A lysine on a helix of the target, a tetracyclin repressor-like C-terminal domain-containing protein from Actinomycetes, sat at the centre of the site, enclosed by the loops of a nanobody binder. All structures and changes in binding described here were computed from modelled interfaces, and none was measured.

Target sequence: MPRREEPSRGILDPVAKMLRLPFGTPEFIDRIVTGGVNQVGRRTLRMLITTWDAAGGGPFAASALASTGMAKTAETVQSMFIGPVFGPLLKMLGADKVALRASLCASQLVGLGIMRYGIRSEPLHSMPVDALVDAIGPTMQRYLVGDITGDGRRPTQAARGWSSRPT

Starting nanobody: QVQLVESGGGLVQAGGSLRLSCAASGFTLSNYAMRWYRQAPGKEREWVAAIWGGTGAAYYADSVKGRFTISRDNAKNTVYLQMNSLKPEDTAVYYCNVVELWGELDSDEYWGQGTQVTVSA

A model of the two together, with the target as the first chain:
Amino acid sequence: MPRREEPSRGILDPVAKMLRLPFGTPEFIDRIVTGGVNQVGRRTLRMLITTWDAAGGGPFAASALASTGMAKTAETVQSMFIGPVFGPLLKMLGADKVALRASLCASQLVGLGIMRYGIRSEPLHSMPVDALVDAIGPTMQRYLVGDITGDGRRPTQAARGWSSRPT
Amino acid sequence: QVQLVESGGGLVQAGGSLRLSCAASGFTLSNYAMRWYRQAPGKEREWVAAIWGGTGAAYYADSVKGRFTISRDNAKNTVYLQMNSLKPEDTAVYYCNVVELWGELDSDEYWGQGTQVTVSA
């Protein structure tokens, strides 16, 4: 069970602040999957970026990186998203290769988060959420439900049954 | 010992209805996704529907949306698939599956033995 817990008052480390965000909760997973498989990558990314923008960069904020270090922050964020968020999401979507897909998704988020919020590298720092979702969303879609083997074979029947059909 | 037992399959005319059941024993369904898959002869196994133990939210493949309804009865530890407006292309062996959502990423999945559904033209 992913843990939601309020940190104690006082100085909060970046990991404790990230745990207060609603990402690893049943409600968060339900909001993503309720929209169906079509565009699930875009929807997931939009929810994450919008939440991080509102939270001042969350675990990737420059102050968090300065106090914790980039490598430790990346490691912690990956472990907090792989198991508590992407694992359940991928299992609800019926995806194969859950561990690999979750790791790919987490790697994309860590890279984006560090560049946009930590280093504040342009153009990623100032890029509007819609533009980021347009640019990266198809990659997230492929990681979640697409063919990640690179041989052009279709995903498993579970993932294919969810994917891409217009209603 | 963990077991899933499907029942309710059979032969039905196109346009008819069947209700599949999947009774679970050896564990409780909280914290699990309950899923139905099907496999037609010579085809790959495909996902049909899923229901989550937390909110009870249900999700469907496009090919069955509007015709099939997944549900569960936690008191009986049982998942159901109500299949209406059946078509010959729904002919398959239907499998019940459960997987732990907030466990290890490679956590064990549990599969039933399957129940045959045959829809005649």

Numbering runs sequentially along each chain rather than by an antibody scheme. That lysine, target K91, initially met binder R35 in CDR1 and much of CDR3, while CDR2 reached target P26, D30, V33, T34 and M92. Each variant was made from, and compared with, the best design so far, called the baseline.

## Variant 1: W52N

W52N, in CDR2, had a positive predicted effect. The tryptophan had packed against target P26, whereas the asparagine hydrogen-bonded to target D30 and lay against M92. The pose shifted, bringing binder A57 onto D30, while binder L101 lost touch with K91 and W102 lost its bond to the target P84 backbone. A small hydrogen-bond donor probably suited the nearby carboxylate better than a bulky ring. This variant became the baseline.

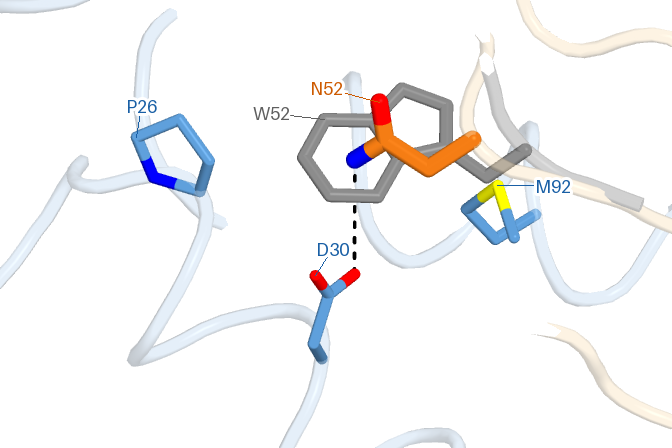
W52N with target P26, D30 and M92, showing the old side chain in gray, the new one in orange and target residues in blue. In every panel, a dashed line is a polar contact in that particular model; the text counts only contacts that most of the models share.

## Variant 2: L101F

The predicted effect of L101F, in CDR3, was negative. Leucine had touched both P88 and M92 of the target, but phenylalanine kept only P88, in a shifted pose. A rigid ring apparently fitted this hydrophobic spot less well than a branched chain.

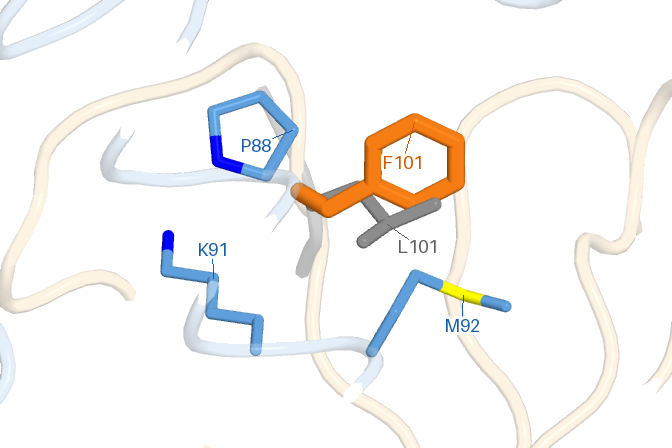
L101F with target P88, K91 and M92.

## Variant 3: R35P

R35P, in CDR1, had a strongly negative predicted effect. Arginine had hydrogen-bonded to the target K91 backbone, and with proline the complex could not be modelled reliably. Proline cannot supply that bond and may also have distorted the binder's strand.

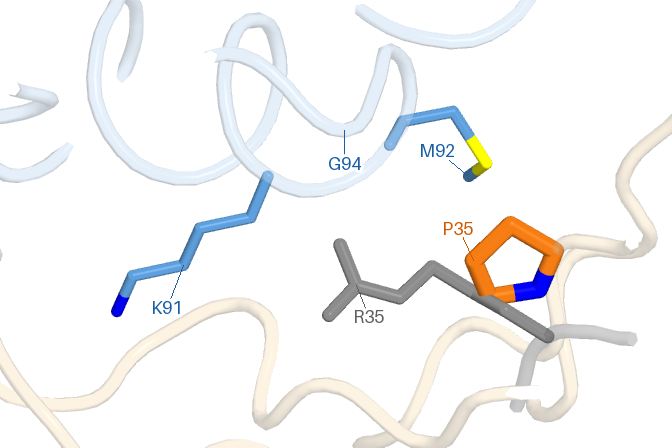
R35P with target K91, M92 and G94.

## Variant 4: S107R

For S107R, in CDR3, the predicted effect was neutral. Serine's hydrogen bond to target K91 disappeared, and arginine found no lasting partner. As the pose shifted, binder W102 bonded to the target backbone at P84, and binder D106 at V98 and A99, possibly offsetting the loss. The baseline was kept.

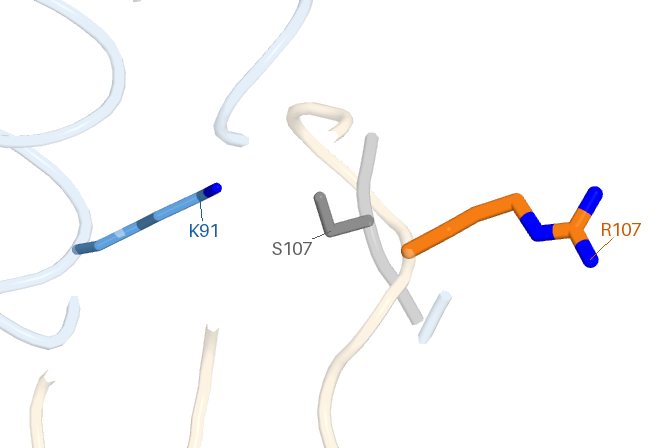
S107R with target K91.

## Variant 5: A33L

With A33L, in CDR1, the predicted effect was negative. Alanine had only grazed target M92. Leucine pressed against it, but the pose moved and binder N52 lost its own contact there. Leucine may have crowded out N52, a cost that hydrogen bonds from binder Y59 to target D30 and from W102 to the P84 backbone did not appear to repay.

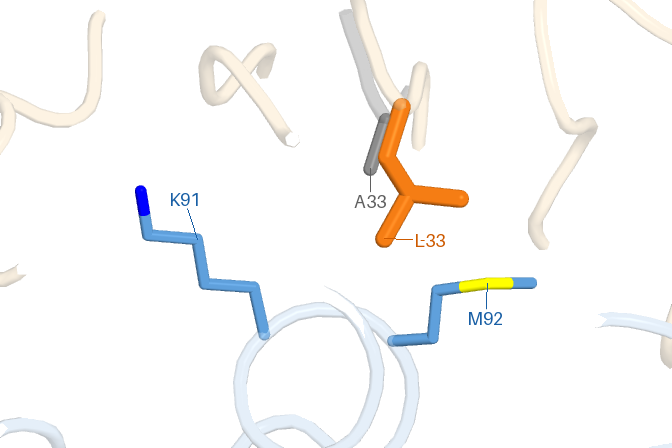
Binder mutation A33L with target K91 and M92.

## Variant 6: Y59H

The CDR2 mutation Y59H gave a positive predicted effect. Tyrosine had rested on target V33 and L93. Histidine kept both, added target G36 and V37, and hydrogen-bonded to the V33 backbone. The smaller ring probably sat better against this end of the helix and the adjoining loop. Y59H joined W52N in the baseline.

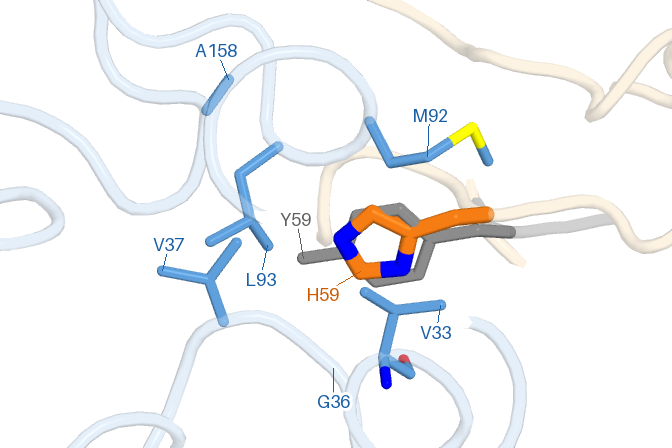
Y59H with target V33, G36, V37, M92, L93 and A158.

## Variant 7: N52L

N52L, in CDR2, was negative in its predicted effect. Leucine retained target M92 and reached P26 and I29, but could not hydrogen-bond to D30. Elsewhere, binder L101 regained target K91, W102 bonded to the G24 backbone, and H59 left G36. The bond to D30 seemed to be worth more than the extra hydrophobic contact.

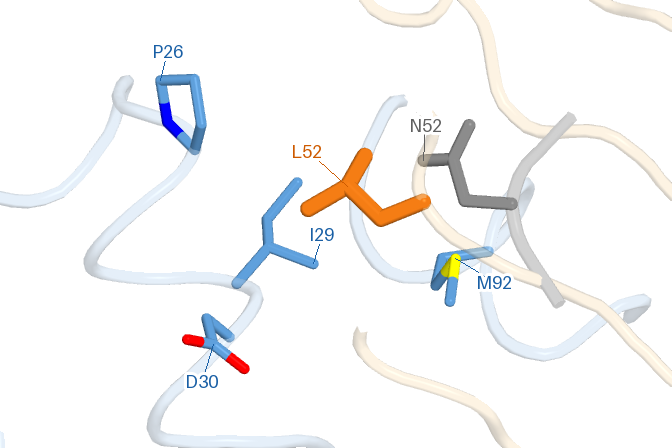
N52L with target P26, I29, D30 and M92.

## Variant 8: E104N

E104N, in CDR3, had no appreciable predicted effect and was not adopted. Both residues hydrogen-bonded to target K91 through their own backbone, which likely explains why the side chain and its charge mattered little.

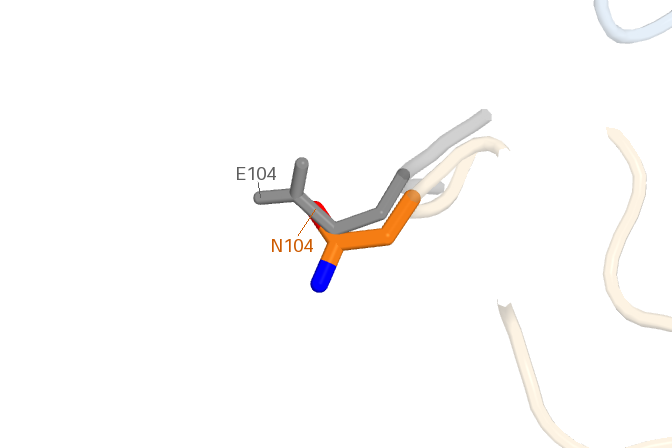
E104N, with no target residue near enough to be drawn.

## Variant 9: V99L

A negative effect was predicted for V99L, in CDR3. Valine and leucine both packed against target K91, so the contacts did not explain the result. Space for a larger side chain may have been limited.

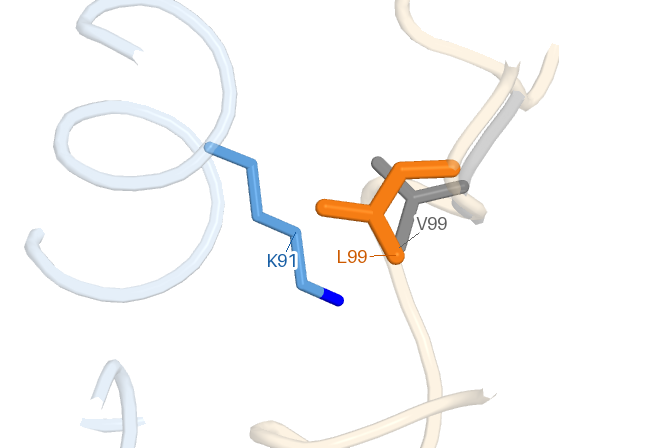
V99L with target K91.

## Variant 10: H59N

For H59N, in CDR2, the predicted effect was positive. Asparagine stayed against target V33 but gave up G36, V37 and L93, and its hydrogen bond went to the backbone of M92 instead of V33. Binder framework residue W47 now touched V37. The compact amide may have found a better backbone partner while leaving room for W47. N59 was carried into the baseline.

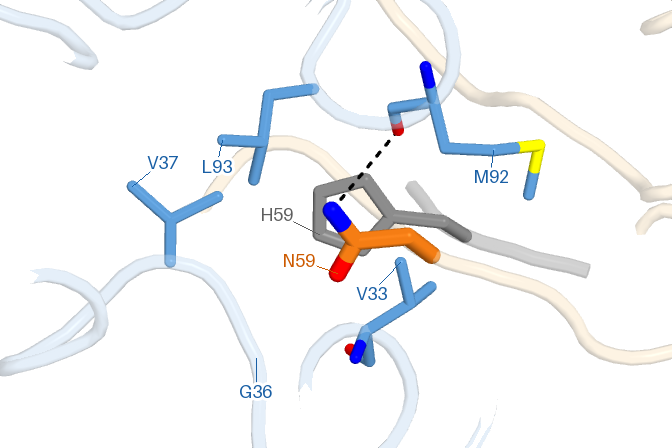
H59N with target V33, G36, V37, M92 and L93.

## Variant 11: L101Y

The predicted effect of L101Y, in CDR3, was strongly negative. Leucine's fit against target P88 and M92 gave way to a complex with no dependable placement. Together with L101F, this suggested that an aromatic ring was unsuitable here, and that a hydroxyl compounded the problem.

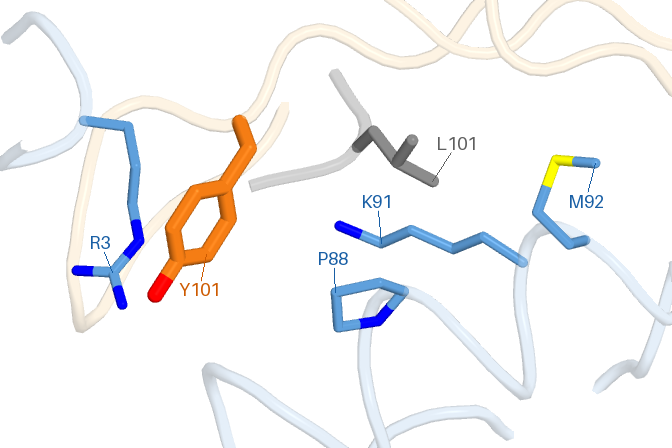
L101Y, laid onto the earlier design's pose, with target R3, P88, K91 and M92.

## Variant 12: N52E

N52E, in CDR2, produced a large negative predicted effect. Asparagine had bonded to target D30 and touched M92, but with glutamate no trustworthy binding arrangement emerged. Replacing a donor with a carboxylate probably set up repulsion with D30.

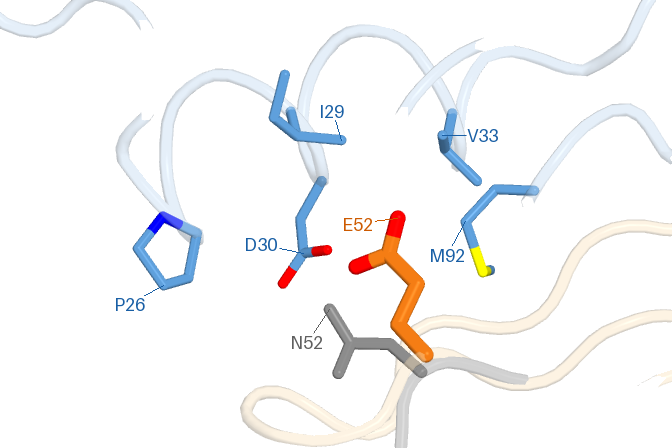
N52E, laid onto the earlier design's pose, with target P26, I29, D30, V33 and M92.

## Variant 13: V99F

With V99F, in CDR3, the predicted effect was sharply negative. Valine had lain against target K91, whereas phenylalanine met target V37 and V145 in a different pose altogether. As with V99L, the result was consistent with too little room beside K91.

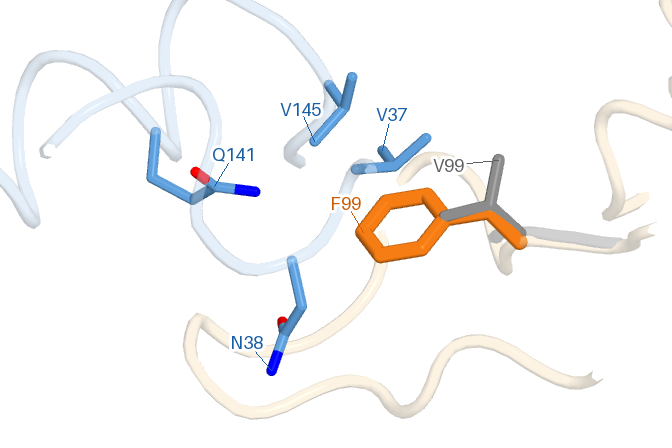
V99F, with the old binder laid onto the new pose, and target V37, N38, Q141 and V145.

## Variant 14: A58T

The predicted effect of A58T, in CDR2, was negligible, and the baseline stood. Alanine and threonine each only brushed target V33 and T34, suggesting a peripheral position.

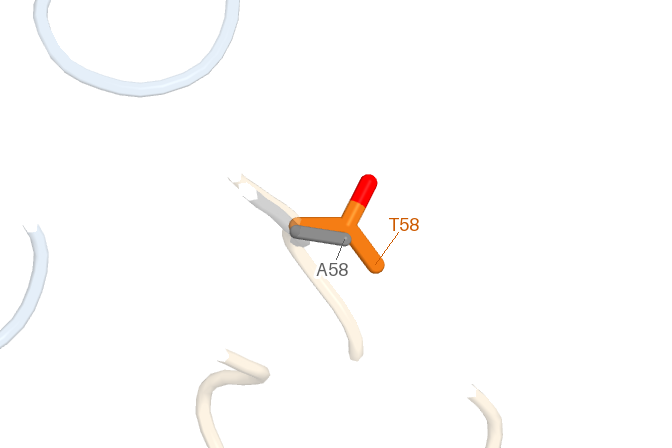
A58T, with no target residue close enough to appear.

## Variant 15: N59R

A strongly negative effect was predicted for N59R, in CDR2. Arginine still touched target V33 but lost the bond to the M92 backbone. The pose shifted, separating binder W47 from target V37 and binder W102 from target I29. The long, charged chain was probably too much for a position where compact polar residues had fared best.

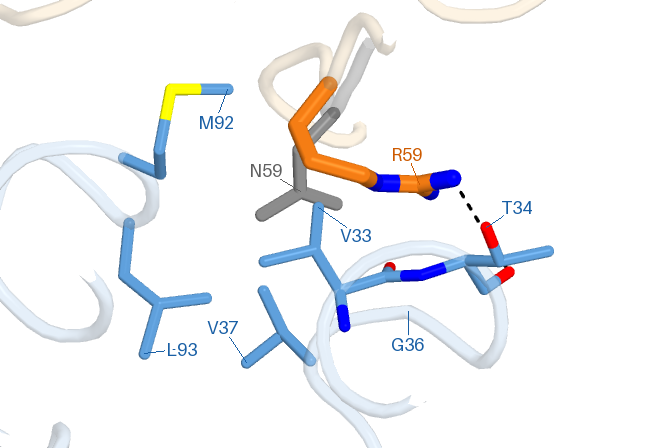
N59R with target V33, T34, G36, V37, M92 and L93.

## Variant 16: W102R

W102R, in CDR3, was roughly neutral in its predicted effect and was not retained. Tryptophan had covered target P26, I29 and P88. Arginine kept P88 and hydrogen-bonded to the target backbone at G24 and P84. In the shifted pose, binder N52 lost its bond to target D30 and L105 lost A102, so gains and losses may have cancelled.

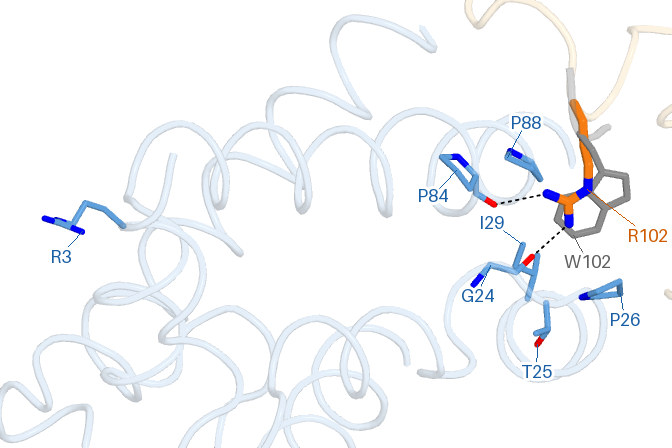
W102R with target R3, G24, T25, P26, I29, P84 and P88.

## Final design

The best design was variant 10, which differed from the start by W52N and Y59N, the latter reached through histidine. Its interface was modelled with confidence, and its predicted binding was far better than that of the starting nanobody.

Final nanobody: QVQLVESGGGLVQAGGSLRLSCAASGFTLSNYAMRWYRQAPGKEREWVAAINGGTGAANYADSVKGRFTISRDNAKNTVYLQMNSLKPEDTAVYYCNVVELWGELDSDEYWGQGTQVTVSA

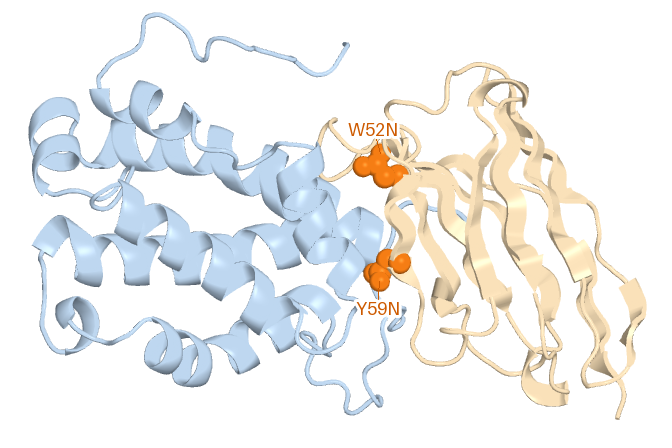
The final complex, with the target in pale blue, the binder in pale orange and the side chains that differ from the start as orange spheres.

## What the predictions favored

The predictions favored a binder that enclosed target K91, with R35 bonding to its backbone, the backbones of E100 and E104 bonding to it, and a small hydrophobic V99 alongside. In CDR2 they favored compact, neutral polar side chains: N52 for target D30, which binder T55 also bonded, and N59 for the target M92 backbone.

Hydrophobic contacts completed the modelled interface. Binder L101 lay on target P88 and M92, W102 on P26, I29 and P88, L105 on I82, V98, A99 and A102, and W47 on V37, L93 and G94. Binder positions 58, 102, 104 and 107 each tolerated the one substitution tried.

The predictions disfavored proline at binder position 35, larger residues at 33 and 99, and aromatic rings at 101. They also disfavored long or bulky side chains at 59, and hydrophobic or especially acidic ones at 52, facing target D30.